The target is a helix-turn-helix transcriptional regulator from Mesorhizobium.

Target sequence: MRARFDQSRIVFQGNGEGGLGLKFIWEISGGRKMPGDDGPPGAVSGTNPARQPLLDVKGGLSVRSARKVQEFLNENFSRKLALAEMAAVCGFSSYHFVRAFSKTFGMPPHQYVLDLRLDFAERLLADSRMTIADIAHLSGFSSQSHFTTMMKKYRQVTPMQARLTKFNAKIR

Starting minibinder sequence: SKLKELIRRLNRLDEEFFMKMDSVVRLENKGKITEEEAEEIANKYLKEYEKARREIIKEFIEELKKEQ

All structures and binding effects described here are computed predictions, not experimental measurements.

## Candidate 1: D22→E/L46→S

The first candidate pairs D22→E in binder helix 1 with L46→S in helix 2. The starting design has no reliable docking arrangement, so neither old residue has assignable contacts. The modeled complex suggests that the pair greatly tightens binding, and it becomes the current lead.

E22 rests against target P108 and H110 and hydrogen-bonds to H110, including its backbone, while S46 makes no lasting contact. Glutamate's extra reach may anchor the binder, but neither substitution is tested alone.

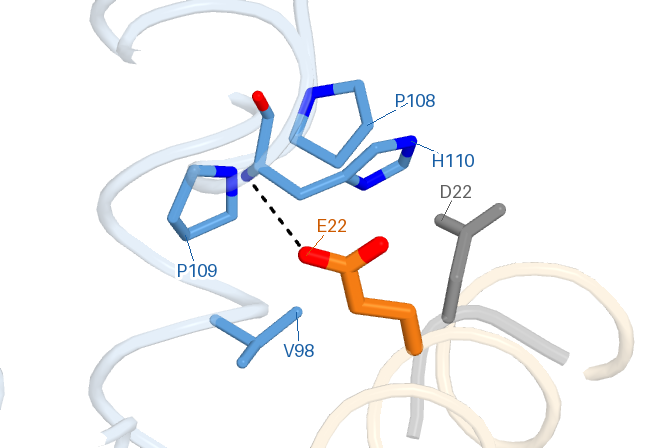
D22→E, with the old side chain in gray, the new one in orange, and target V98, P108, P109 and H110 in blue. These views use one predicted model apiece and draw its polar contacts as dashes; the discussion ignores those that don't recur across predictions.

## Candidate 2: A38→Y

A38, in binder helix 2, lies against target Y95. The binder bearing A38→Y is predicted to fall far short of the current lead. It no longer docks convincingly, probably because a tyrosine ring cannot fit where a methyl group meets the target.

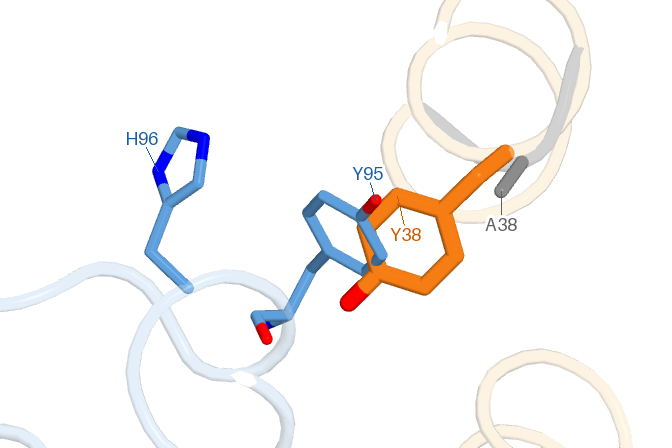
A38→Y, overlaid on the lead's pose beside target Y95 and H96.

## Candidate 3: A42→R

One helical turn along, binder A42 also touches target Y95. The computed binding call for A42→R is a large loss. No dependable complex emerges, suggesting that this close approach cannot accommodate a long, charged side chain.

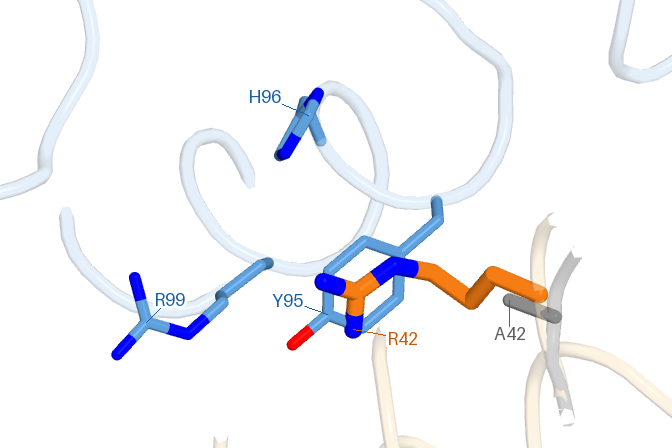
A42→R, overlaid on the lead's pose near target Y95, H96 and R99.

## Candidate 4: A38→E

This substitution puts an acid where binder A38 meets target Y95. With A38→E, the predicted association deteriorates sharply, and the binder's placement becomes uncertain. Since both an aromatic and an acidic replacement fare badly, size is the likely shared problem.

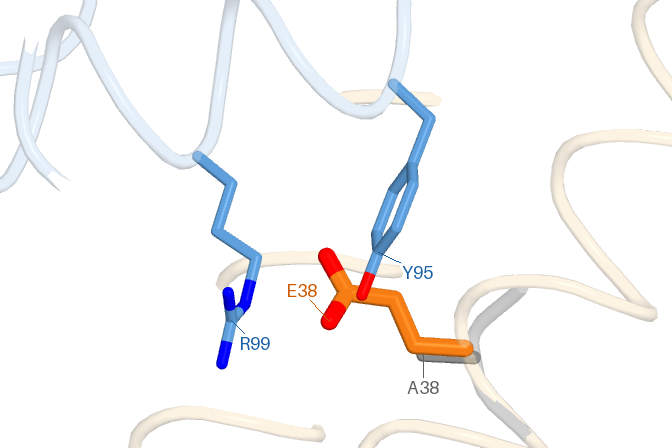
A38→E, overlaid on the lead's pose near target Y95 and R99.

## Candidate 5: E15→A

E15, in binder helix 1, forms a salt bridge with target K80. Modeling suggests that E15→A leaves binding about the same, and the lead is kept. Alanine has no persistent target contact. The bridge apparently contributes little, as is common when water competes for charged groups.

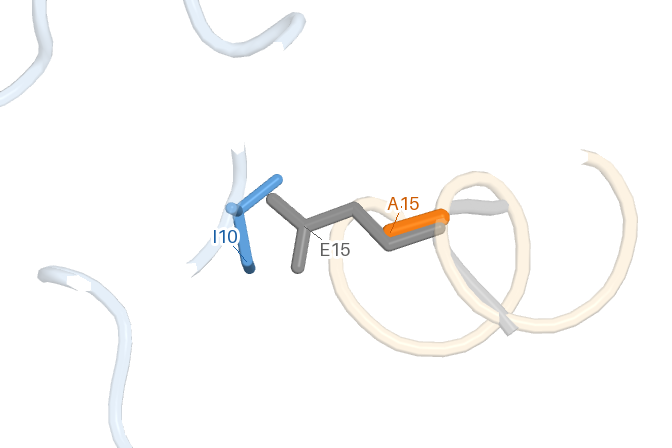
E15→A near target I10, with the earlier binder overlaid on the new pose.

## Candidate 6: N29→F

N29, near the end of binder helix 1, has no regular partner on the target. The binder bearing N29→F is predicted to outperform the current lead by a wide margin, and replaces it.

The binder shifts, and F29 settles against target R99, S102 and K103. Arginine and lysine have hydrocarbon stems beneath their charged tips, and these plausibly offer the ring a nonpolar surface that asparagine leaves unused.

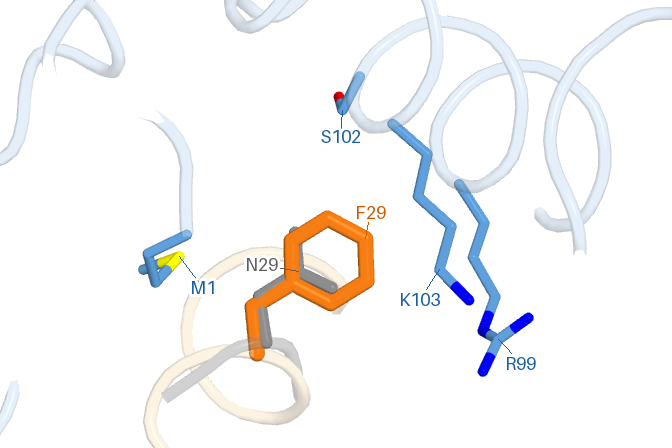
N29→F near target R99, S102 and K103, with the earlier binder overlaid on the new pose.

## Candidate 7: V25→R

V25, in binder helix 1, nestles among target Y95, V98 and R99. The predicted result of V25→R is a large loss of binding. Arginine touches those residues and target S102 too, but the binder docks differently. Fitting a long cation beside target R99 probably disrupts the arrangement that compact valine allows.

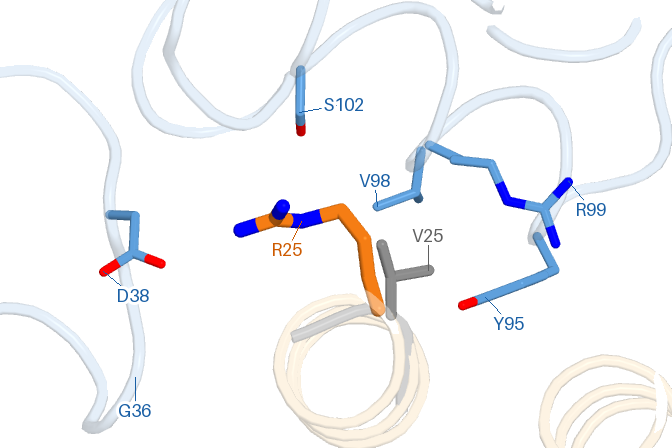
V25→R near target Y95, V98, R99 and S102, with the earlier binder overlaid on the new pose.

## Candidate 8: M21→I

Binder M21, a turn before V25, contacts target L83, S94 and Y95. With M21→I, the modeled association improves, and the substitution is carried forward.

In an adjusted pose, I21 lies against target L83 and V98. Branched isoleucine is less flexible than methionine and may fit these aliphatic partners more snugly, giving up less freedom on binding.

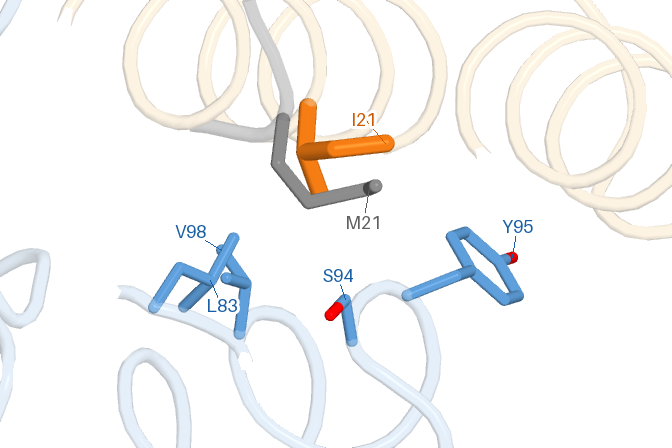
M21→I among target L83, S94, Y95 and V98.

## Candidate 9: F29→R

Binder F29 covers target R99, S102 and K103. The modeled complex suggests that F29→R greatly loosens binding relative to the current lead.

R29 finds no stable partner, and the binder moves. Its V24 gains contact with target Y95, but its E22 leaves target V98, and its E28 loses both a hydrogen bond to target Y95 and contact with R99. Losing the ring and adding positive charge near a basic patch probably both hurt.

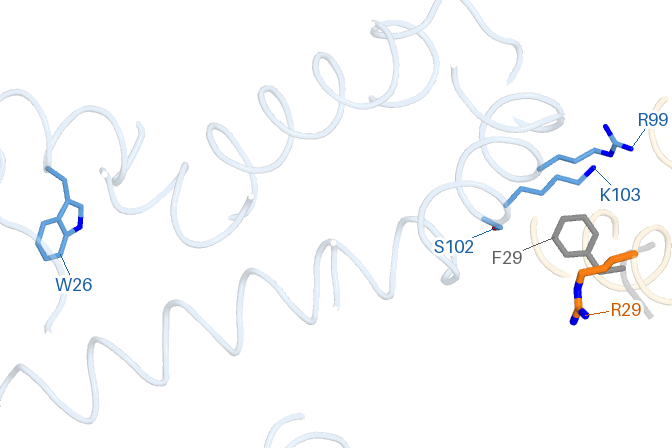
F29→R with target W26, R99, S102 and K103.

## Candidate 10: V25→K

Lysine now replaces binder V25 amid target Y95, V98 and R99. The binder bearing V25→K is predicted to bind far less well than the current lead. It has no well-defined placement on the target, and as with arginine, length and charge are the likely obstacles.

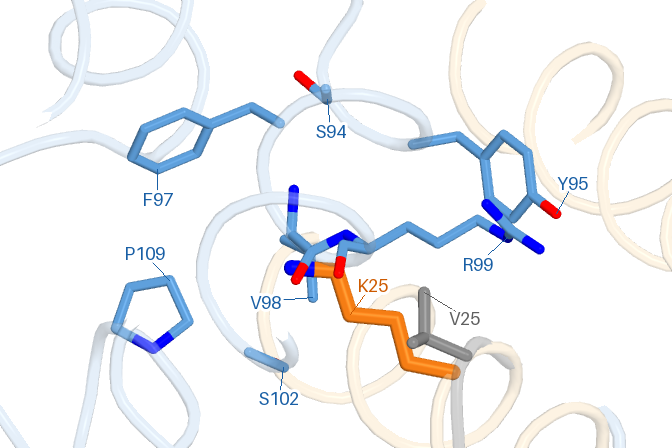
V25→K, overlaid on the lead's pose near target Y95, V98, R99 and S102.

## Candidate 11: V25→E

Glutamate brings the opposite charge to the spot where binder V25 meets target Y95, V98 and R99. The computed call for V25→E is a large loss, with no credible docking. Repulsion from target R99 therefore cannot explain every result here. More likely, the site needs a compact, nonpolar side chain.

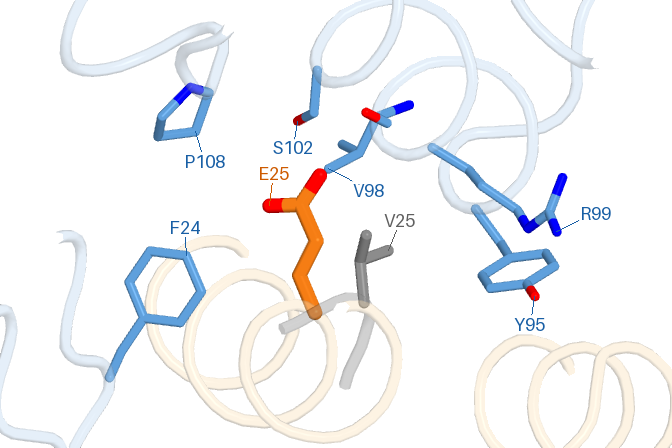
V25→E, overlaid on the lead's pose near target Y95, V98, R99 and S102.

## Candidate 12: K20→R/E35→S

K20, in binder helix 1, touches target F12. E35, in helix 2, lies against target R99, forms a salt bridge with it, and makes a backbone hydrogen bond to target Y95. With K20→R/E35→S, the predicted association seems to hold, and the lead stays.

R20 has no sustained contact, and S35 only grazes target Y95 and R99. As the pose shifts, binder E15 gains contact with target K80 and binder E22 gains a hydrogen bond to target H110. These may offset the losses, though the substitutions' separate effects are unresolved.

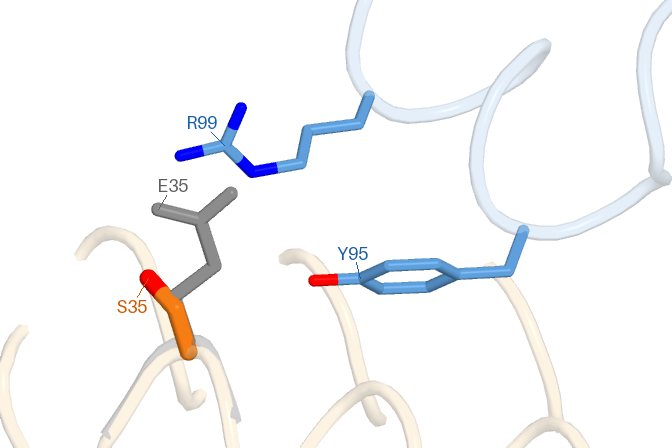
E35→S near target Y95 and R99, with the earlier binder overlaid on the new pose.

## Candidate 13: M19→A

M19, in binder helix 1, brushes target F12 and H110. The modeled complex suggests that M19→A makes no real difference to binding, and it is not adopted. The binder shifts and A19 makes no consistent contact, implying that methionine's light touch is dispensable.

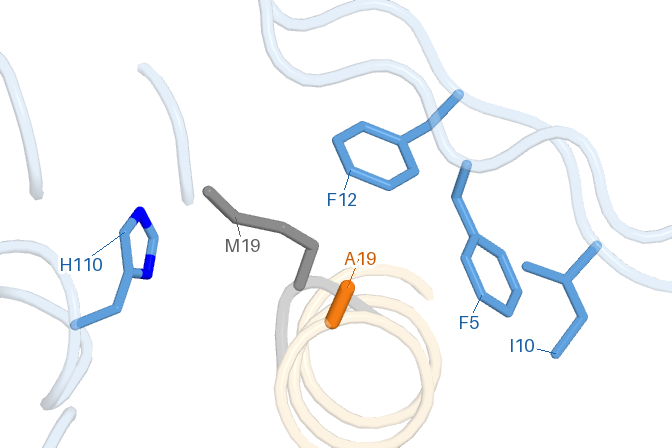
M19→A with target F5, I10, F12 and H110.

## Candidate 14: E48→D

E48, in binder helix 2, has no lasting contact with the target. The binder bearing E48→D is predicted to perform like the current lead, which is retained. D48 is similarly unengaged, although binder E15 gains contact with target K80. Shortening an acid away from the interface presumably matters little.

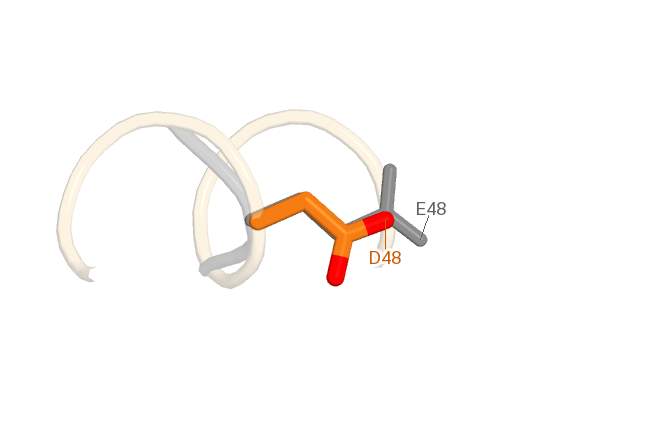
E48→D, with the earlier binder overlaid on the new pose and no target residue near enough to draw.

## Candidate 15: A42→G

This substitution removes the methyl group that binder A42 presents to target Y95. The predicted binding call for A42→G is a loss.

G42 scarcely reaches that ring. The binder moves, its V24 meeting target Y95 and its E22 leaving target V98. Glycine probably sacrifices both packing and helix stability. Given the arginine result, alanine appears well sized for this position.

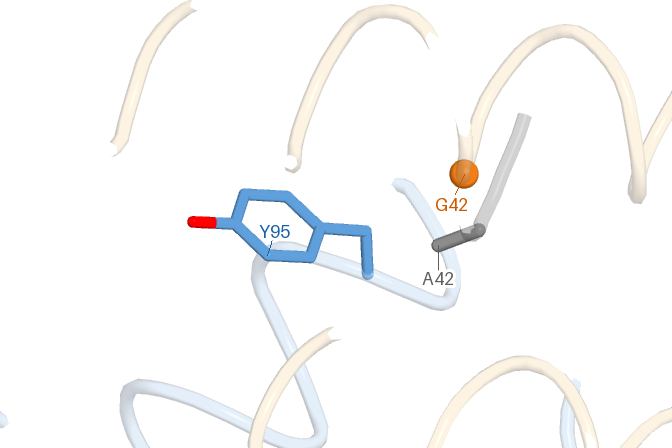
A42→G beside target Y95.

## Candidate 16: F18→M

F18, in binder helix 1, contacts target L83, M86, P109 and H110. With F18→M, the computed association improves, and this candidate becomes the current lead.

M18 keeps only target L83 and H110, but the pose adjusts, and binder E22 gains contact with target P109 and a hydrogen bond to H110. Flexible methionine may let its neighbor seat better than the rigid ring does, so a substitution can help while touching less itself.

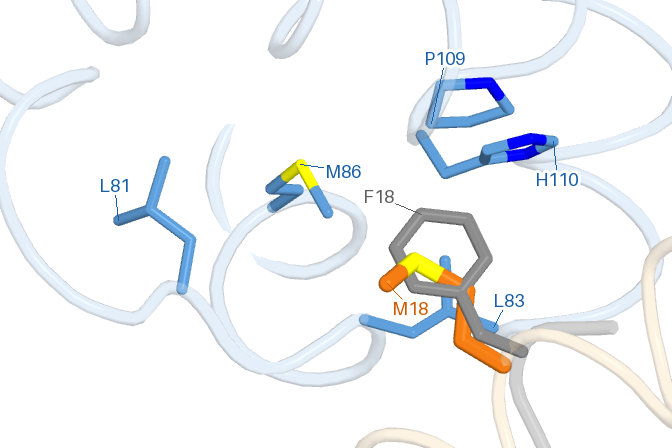
F18→M among target L81, L83, M86, P109 and H110.

## Candidate 17: E35→Q

This substitution neutralizes binder E35, which has a salt bridge to target R99 and a backbone hydrogen bond to target Y95. Modeling suggests that E35→Q leaves binding essentially unchanged, so the lead stands. In a shifted pose, Q35 touches and hydrogen-bonds to target R99. Together with the serine variant, this suggests that the charge is optional.

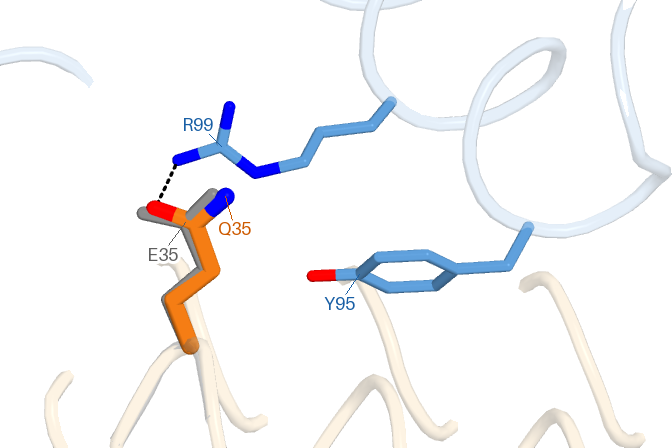
E35→Q near target Y95 and R99, with the earlier binder overlaid on the new pose.

## Candidate 18: R26→N

R26, in binder helix 1, makes glancing contact with target I25. The binder bearing R26→N is predicted to match the current lead and is not taken forward. After a shift, N26 only skims target I10 and I28, so neither side chain seems to contribute much.

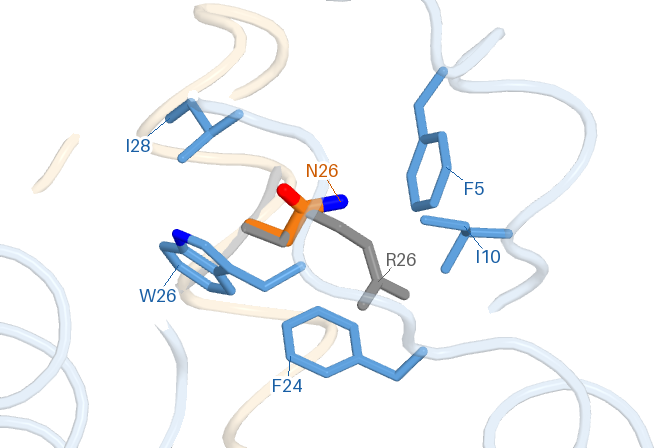
R26→N near target I10 and I28, with the earlier binder overlaid on the new pose.

## The resulting design

The best design is candidate 16, which carries F18→M/M21→I/D22→E/N29→F/L46→S. Its interface is modeled with confidence, and it is predicted to bind far better than the starting design.

Final sequence: SKLKELIRRLNRLDEEFMMKIESVVRLEFKGKITEEEAEEIANKYSKEYEKARREIIKEFIEELKKEQ

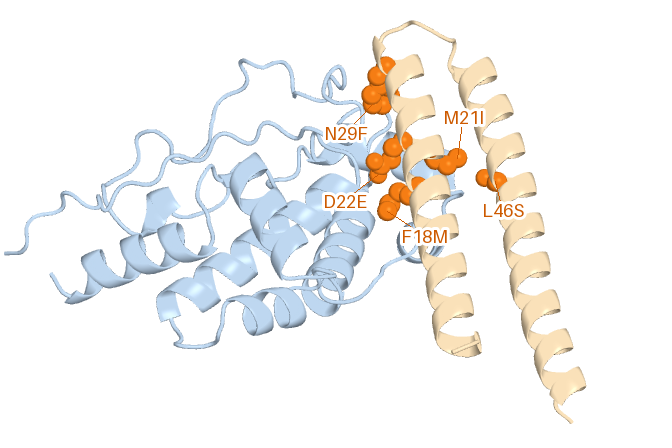
The whole final complex, with the target in pale blue, the binder in pale orange, and side chains that differ from the start as orange spheres.

The predictions favor a nonpolar stripe along binder helix 1: flexible M18 against target L83 and H110, branched I21 against target L83 and V98, compact V25 among target Y95, V98 and R99, and aromatic F29 across target R99, S102 and K103. Polar contacts flank it. Binder E22, introduced together with S46, hydrogen-bonds to target H110, while binder E28, never varied, engages target Y95 and R99. On helix 2, the predictions favor alanine at 38 and 42, both against target Y95.

Binder positions 15, 19, 20, 26, 35 and 48 appear tolerant of the substitutions tried, even where a salt bridge disappears. To preserve predicted binding, avoid long, charged residues at 25, arginine at 29, bulky side chains at 38 or 42, and glycine at 42.